Q: The target is a bacterial peptidyl-prolyl cis-trans isomerase: MNEATSSTQPPTANSSRKFDKFPGVLPLDQLRNRTALIKTNKGGISIEFFGSEAPKAVSNFIFLAKNGFYDGLTFHRREEGFVIQGGDPAGNGSGGPGYQFEDEPVTRNYDRGIVAMANAGSNTNGSQFFIMLADNSTLPKNYTIFGKVTSGMNVVDQIKVGDKMEKISIN

The starting antibody Fv, numbered sequentially along each chain, is: VH: QITLKESGPTLVKPTQTLTLTCTVSGFSLTSYRINWIRQPPGKALEWLGVIWGDDNKYYNAAFMSRLTITKDNSKNQVVLTMNNMDPVDTATYYCARQAPYAPGGEDFYWGQGTLVTVSS VL: DIQMTQSPSSLSASVGDRVTITCKASQDIRAFLAWYQQKPGKAPKLLIYDAQFRRTGVPDRFSGSGYGTDFTFTISSLQPEDIATYFCQQQYSYPYTFGQGTKLEIK

Co-folded model of the target and the binder:
Amino acid sequence: MNEATSSTQPPTANSSRKFDKFPGVLPLDQLRNRTALIKTNKGGISIEFFGSEAPKAVSNFIFLAKNGFYDGLTFHRREEGFVIQGGDPAGNGSGGPGYQFEDEPVTRNYDRGIVAMANAGSNTNGSQFFIMLADNSTLPKNYTIFGKVTSGMNVVDQIKVGDKMEKISIN
Amino acid sequence: QITLKESGPTLVKPTQTLTLTCTVSGFSLTSYRINWIRQPPGKALEWLGVIWGDDNKYYNAAFMSRLTITKDNSKNQVVLTMNNMDPVDTATYYCARQAPYAPGGEDFYWGQGTLVTVSS
Amino acid sequence: DIQMTQSPSSLSASVGDRVTITCKASQDIRAFLAWYQQKPGKAPKLLIYDAQFRRTGVPDRFSGSGYGTDFTFTISSLQPEDIATYFCQQQYSYPYTFGQGTKLEIK
Repeated sequence: MNEATSSTQPPTANSSRKFDKFPGVLPLDQLRNRTALIKTNKGGISIEFFGSEAPKAVSNFIFLAKNGFYDGLTFHRREEGFVIQGGDPAGNGSGGPGYQFEDEPVTRNYDRGIVAMANAGSNTNGSQFFIMLADNSTLPKNYTIFGKVTSGMNVVDQIKVGDKMEKISIN
Repeated sequence: QITLKESGPTLVKPTQTLTLTCTVSGFSLTSYRINWIRQPPGKALEWLGVIWGDDNKYYNAAFMSRLTITKDNSKNQVVLTMNNMDPVDTATYYCARQAPYAPGGEDFYWGQGTLVTVSS
Repeated sequence: DIQMTQSPSSLSASVGDRVTITCKASQDIRAFLAWYQQKPGKAPKLLIYDAQFRRTGVPDRFSGSGYGTDFTFTISSLQPEDIATYFCQQQYSYPYTFGQGTKLEIK
């Protein structure tokens, strides 16, 4: 996808959970040392962001979370021993936030607890993300890593298809 | 039980418009991308374009001026329309399902293809 | 457009031989590369996706490797049923493009 949508202005949310453009990259001082708490119907998942490694993906996640984009969305996919995946407003893997944005270099391994952007080819990042259930040394470095779980892996391990993200708090 | 079947005319005269229909089963067109790809006899495959589950479309620039892809989700059909056919457009035409956002998942599933001959 | 250059264009080998086919992309495509087998009169059959993952049901003698621009497809022990044309496809950017193919024959 060579011609992903881009813009310098923050997108405006609409009633169908769509924005018109990527919201832009936050200043570095707003990206470092930031965390998220994902409250699910199975408990909480705490995530540390890698803001200097993946400033676009972290800025995107923070923007969507603060606008309530993820509230009520599901984990629509679980592959045992591999990943859980969610953050799709369509709930089936096909959707996103109304825009796509560039990949960022992948400098880490896909170890258990790593949080990364799902995509549908190069530079097609939207809203979908996945959490590694186990270390995987063979997954190609095609998926921007933007964080890791710091507590709540027991909750991640219990997530089944259809479980919901009730609220995401940014700290 | 995933199937894709291409149907339409097997013989088209130069300058005519080709219309091919890809009929799918075993999955929803709202969830998966459908690509159109052709293979001239004895030559490499050529990607023509794609329609996404949300109806976004992307075309190969080489064909863009005469190519249209549409779909009807309720009929499980994706339609390729290609104007102004020429003998060099003689090829086997395939539709292929491509996975949505699914890291580590299997990707392409091809139909059987249909040979379209363009001659007077 | 990203050009995929495949080598060799044809190859003849004996049953049991190790066969190696390469693909070179004209620019970095990370690991967005697939390998296909195509027999005469048939649709392409996906063997390897994302450079190294075998599709479900593909025998383990088929493997792929590579990242960036240089990719390798290997058949570890050639079988009689492996007679086919093999080709790569980049899925990094539109238009998706294919290698010209390697015609594999058994001696």

A: All structures and outcomes here are computed rather than measured, with each mutation's effect inferred from a predicted interface.

Q: The first round changes H:arginine 33 to alanine, in the binder's heavy chain. Should we consider that a downgrade from the start?

A: Yes, a large predicted downgrade. H:Arg33, in CDR-H1, rests against target Ala120 and hydrogen-bonds to its backbone. Alanine lacks both the reach and the polar group. The variant cannot be placed reliably on the target, so that explanation is tentative. The starting design remains the current lead.

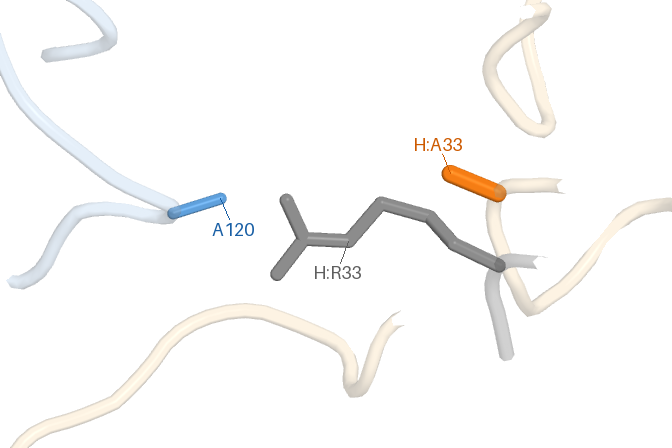
H:arginine 33 to alanine beside target Ala120, with the old side chain gray, the new one orange and the target's residues blue. Here and below, any dashes link polar atoms that lie close in one sampled model; only those that persist from model to model count as bonds in the text.

Q: In the light chain, does L:phenylalanine 32 to leucine make this a better binder?

A: No, it is predicted to make a much worse one. The L:Phe32 ring, in CDR-L1, lies against target loop residues Gly121, Ser122 and Asn142. A flat ring may cover that surface better than branched leucine, though the variant's modelled position is too uncertain to confirm this. Phenylalanine stays.

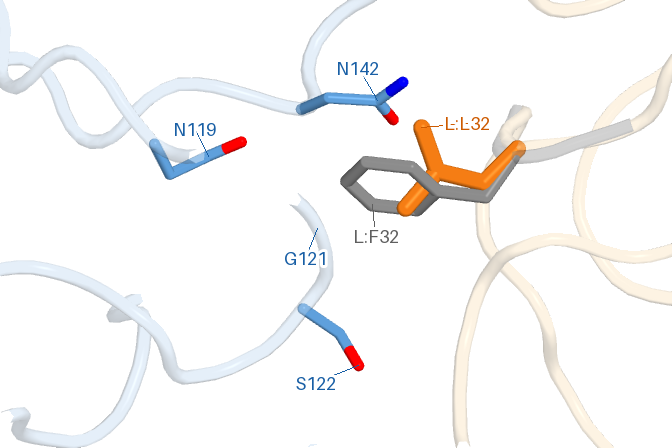
L:phenylalanine 32 to leucine, overlaid on the earlier design's pose, with target Gly121, Ser122 and Asn142.

Q: Evaluate the effect of L:phenylalanine 53 to leucine on affinity.

A: Predicted affinity increases greatly. In CDR-L2, L:Phe53 contacts target Thr138, Leu139 and Pro140. Leucine keeps Thr138 and Pro140, while framework residue L:Tyr67 gains contact with target Lys141. The smaller hydrophobic side chain may let the light chain settle better against this loop. This variant becomes the current lead.

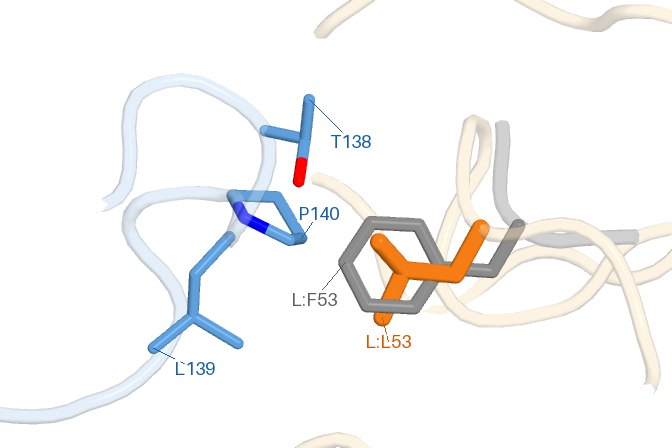
L:phenylalanine 53 to leucine, with target Thr138, Leu139 and Pro140.

Q: With H:tyrosine 101 to isoleucine, does the variant bind less or more avidly than the current lead?

A: Far less avidly, by prediction. H:Tyr101, in CDR-H3, nestles among target Gly93, Ala118, Asn119, Ala120 and Gln128. Its side chain hydrogen-bonds to target Gln100 and the Thr124 backbone, and its backbone to Gln85 and Gly93. Isoleucine keeps only the packing against Ala118, Asn119 and Gln128, suggesting that this pocket suits a long aromatic side chain with a polar tip. Tyrosine is kept.

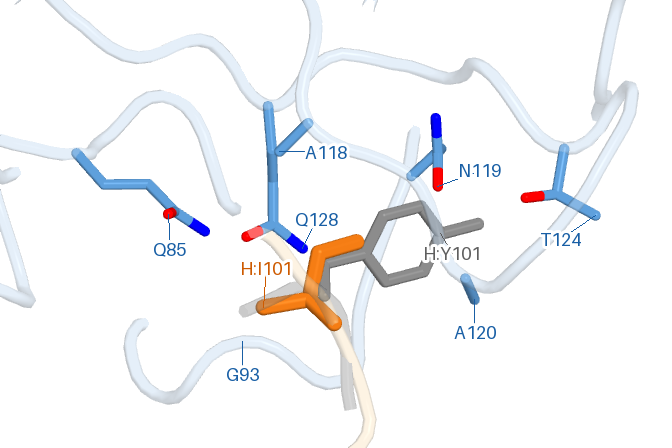
H:tyrosine 101 to isoleucine, with target Gln85, Gly93, Ala118, Asn119, Ala120, Thr124 and Gln128.

Q: Should L:aspartate 50 to methionine count as a downgrade?

A: Yes, a steep one in the predictions. L:Asp50, in CDR-L2, touches target Pro140 and hydrogen-bonds to Tyr143. Methionine touches both, and L:Gln52 also reaches Pro140, but the hydrogen bond disappears. Extra nonpolar contact seems a poor substitute for a short polar side chain here, and aspartate stays.

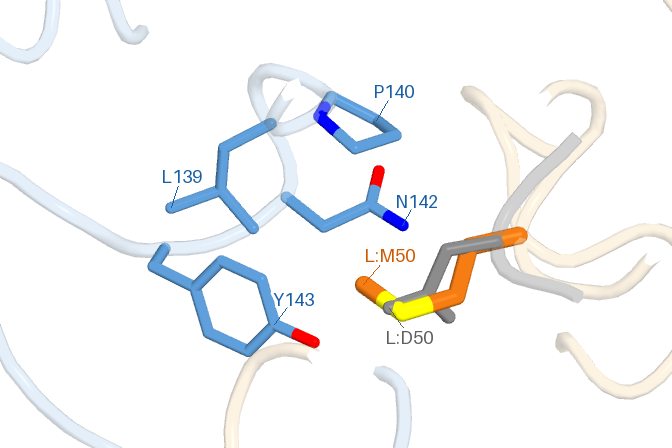
L:aspartate 50 to methionine, with target Pro140 and Tyr143.

Q: Does L:arginine 30 to histidine improve the binder?

A: No, the expected result is a far worse binder. L:Arg30, in CDR-L1, forms a salt bridge with target Asp103, lies against Asn142 and hydrogen-bonds to the Lys141 backbone. Histidine, shorter and mostly neutral, only grazes Lys141 and Asn142. H:Arg33, H:Tyr101 and L:Phe32 also lose some packing. The lost charge and reach probably matter, and the current lead stands.

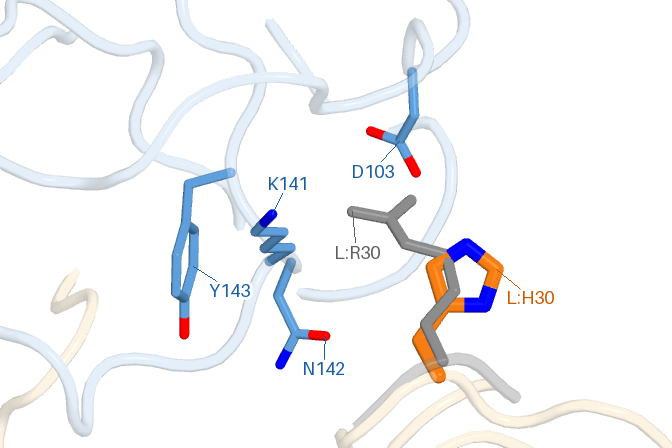
L:arginine 30 to histidine, with target Asp103, Lys141 and Asn142.

Q: How does H:glycine 104 to arginine affect affinity?

A: It has no discernible effect on computed affinity. H:Gly104, in CDR-H3, only skims target Arg77, Phe82, Leu139 and Tyr143. Arginine hydrogen-bonds to Arg77 through its own backbone. Nearby, H:Ala102 gains a backbone hydrogen bond with target Asn119, and H:Pro103 trades target Ala118 for Phe82. The loop seems to rearrange without net benefit, so glycine stays.

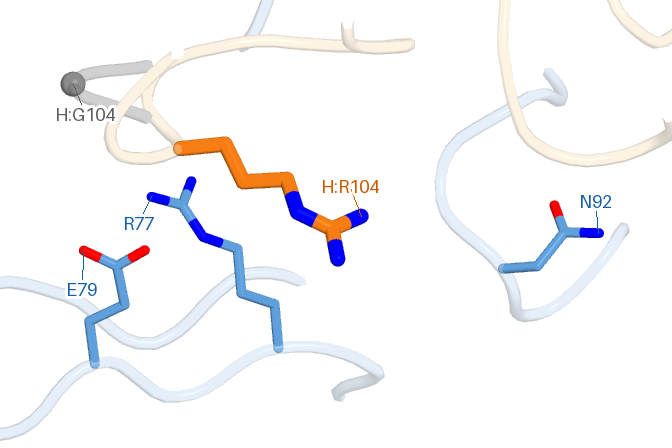
H:glycine 104 to arginine, with the old binder overlaid on the new pose, near target Arg77, Glu79 and Asn92.

Q: Does the L:arginine 30 to asparagine variant bind less or more avidly?

A: Less avidly, as modelled, though the drop is milder than with histidine. Asparagine merely brushes target Asn142, losing the Asp103 salt bridge and the bond to Lys141. H:Tyr101 gains contact with target Ser94, and L:Gln52 with Pro140, without making up the difference. Both replacements suggest a need for a long, positive side chain, and arginine remains.

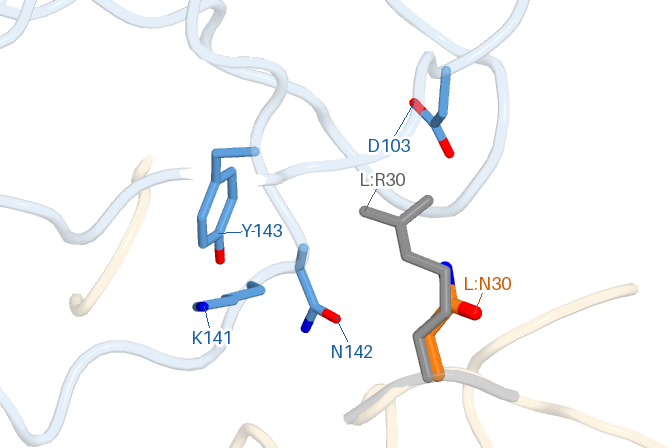
L:arginine 30 to asparagine, with target Asp103, Lys141 and Asn142.

Q: Is H:glycine 105 to histidine a downgrade from the current lead?

A: No, a predicted upgrade. H:Gly105, in CDR-H3, hardly reaches target Arg77, whereas histidine rests against this strand residue. H:Ala102 gains a backbone hydrogen bond with target Asn119, and H:Pro103 exchanges target Ala118 for Phe82 and Leu139, while H:Tyr101 loses its packing against Gly93. Similar shifts accompany H:Arg104 without benefit, so the ring's contact with Arg77 may be what helps. Histidine is carried forward.

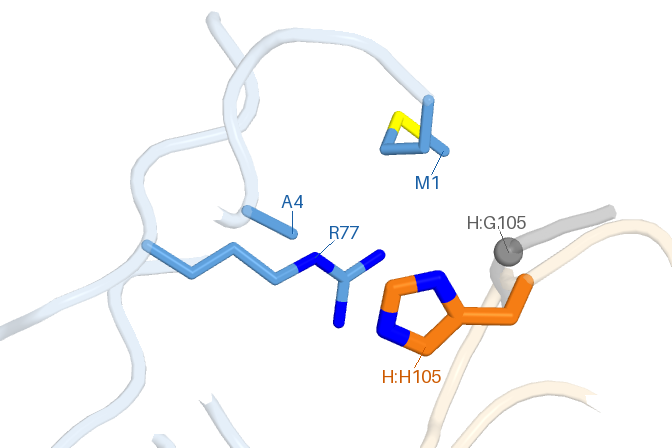
H:glycine 105 to histidine, with target Met1, Ala4 and Arg77.

Q: Does L:tyrosine 92 to asparagine make a better binder?

A: Yes, it is predicted to. L:Tyr92, in CDR-L3, leans on target Ser122 and hydrogen-bonds to it through the binder's backbone. Asparagine bonds to Ser122 through both backbone and side chain, plausibly a better match for a small polar partner. The gain comes even though H:Thr30 loses its bond to target Ser94 and H:Arg33 loses its hold on Ala120. This becomes the current lead.

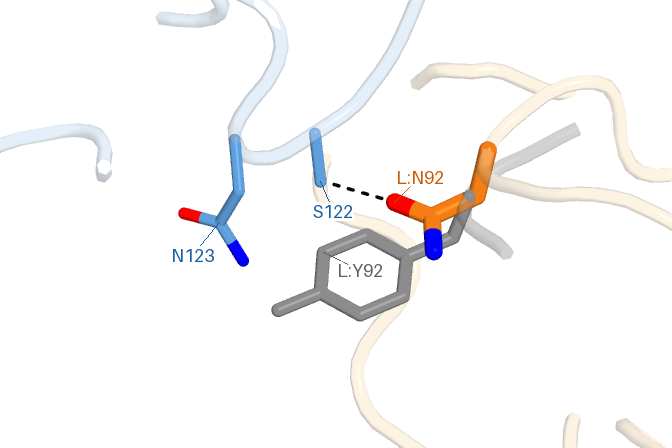
L:tyrosine 92 to asparagine, with target Ser122 and Asn123.

Q: Evaluate what H:alanine 102 to proline does to affinity.

A: Modelled affinity decreases. H:Ala102, in CDR-H3, touches target Tyr143 and shares a backbone hydrogen bond with Asn119. Proline adds contacts with target Phe82, Phe130 and Leu139 and a backbone bond to Arg77, but loses the Asn119 bond, perhaps because it has no amide hydrogen. Contacts along target Asn92 to Ser94 also reshuffle, with H:Ser31 and H:Pro100 losing their packing there. These losses may outweigh the gains, and alanine stays.

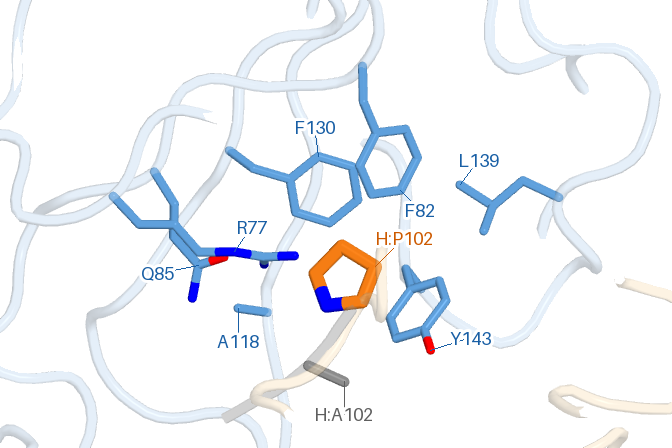
H:alanine 102 to proline, with target Arg77, Phe82, Phe130, Leu139 and Tyr143.

Q: With H:threonine 30 to asparagine, is binding less or more avid?

A: About equally avid, by prediction. Either residue at this CDR-H1 position hydrogen-bonds to target Asn92 through its backbone, which probably explains why the swap matters little. The current lead keeps threonine.

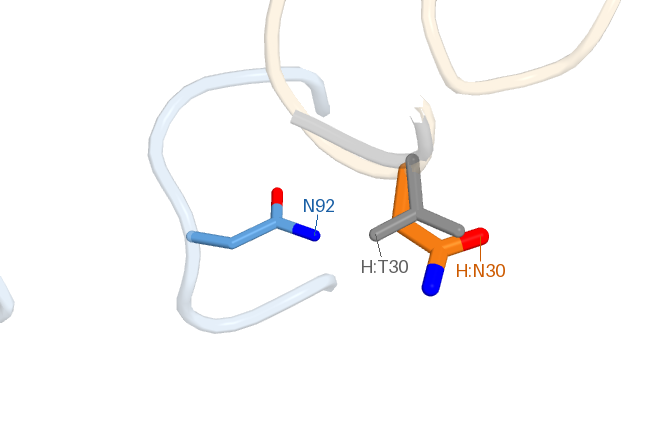
H:threonine 30 to asparagine, with target Asn92.

Q: Should we regard H:proline 100 to leucine as a downgrade?

A: Yes, a large computed downgrade. Both residues sit against target Gly93 and Ser94, and L:Asp50 even gains a hydrogen bond to target Tyr143, so the contacts do not explain it. Proline's rigidity may help shape CDR-H3. It is retained.

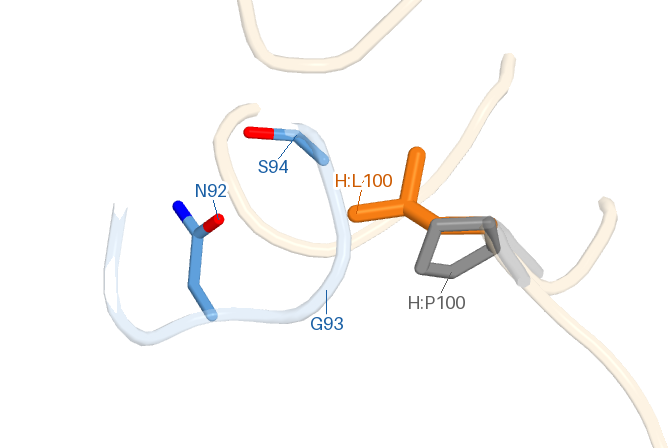
H:proline 100 to leucine, with target Asn92, Gly93 and Ser94.

Q: Does L:alanine 31 to isoleucine give a better binder?

A: No, a much worse one is predicted. L:Ala31, in CDR-L1, touches target Pro140, and its backbone hydrogen-bonds to Asn142. Isoleucine touches both but loses that bond. L:Asp50 also loses contact with target Pro140, L:Gln52 its bond to Thr138, and H:Pro100 its contact with Ser94. The branched side chain may crowd a close fit, and alanine stays.

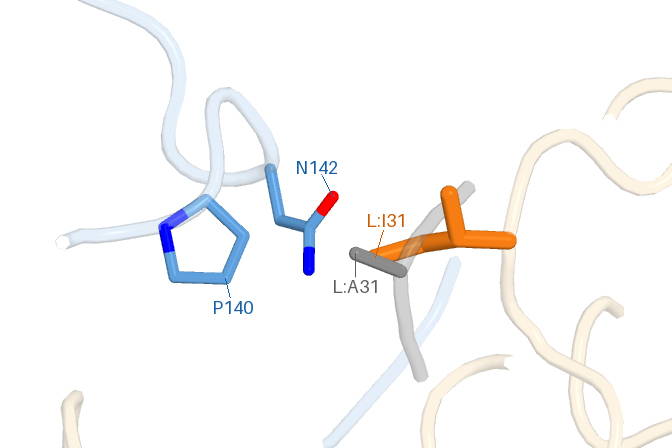
L:alanine 31 to isoleucine, with target Pro140 and Asn142.

Q: Which design ranks highest across these rounds?

A: The one combining L:phenylalanine 53 to leucine, H:glycine 105 to histidine and L:tyrosine 92 to asparagine. It ranks far above the start, with a confidently predicted interface: VH: QITLKESGPTLVKPTQTLTLTCTVSGFSLTSYRINWIRQPPGKALEWLGVIWGDDNKYYNAAFMSRLTITKDNSKNQVVLTMNNMDPVDTATYYCARQAPYAPGHEDFYWGQGTLVTVSS VL: DIQMTQSPSSLSASVGDRVTITCKASQDIRAFLAWYQQKPGKAPKLLIYDAQLRRTGVPDRFSGSGYGTDFTFTISSLQPEDIATYFCQQQNSYPYTFGQGTKLEIK

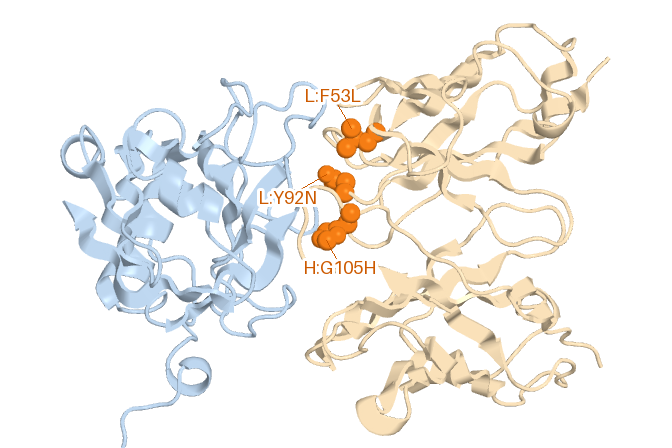
The whole final complex, with the target pale blue, the binder pale orange and side chains that differ from the start as orange spheres.

Q: What does this target want from a binder?

A: In CDR-H3, the predictions favor rigid H:Pro100 beside target Gly93 and Ser94, aromatic H:Tyr101 against Ala118 to Ala120, and H:Ala102 with its backbone free to bond to Asn119. H:Pro103 meets the target's aromatic Phe82, Phe130 and Tyr143, and H:His105 covers Arg77.

In the light chain, they favor long, positive L:Arg30 for target Asp103, flat L:Phe32 over Gly121 and Asn142, and compact, polar L:Asn92 for Ser122. Along the target loop from Thr138 to Tyr143, they prefer small L:Ala31, polar L:Asp50 and aliphatic L:Leu53.

They disfavor extra bulk along that loop, losing the salt bridge, replacing the H:Tyr101 or L:Phe32 rings with branched side chains, removing proline at H:100 or adding it at H:102. They also favor arginine over alanine at H:33, although that comparison comes from the starting design, whose contacts there do not persist.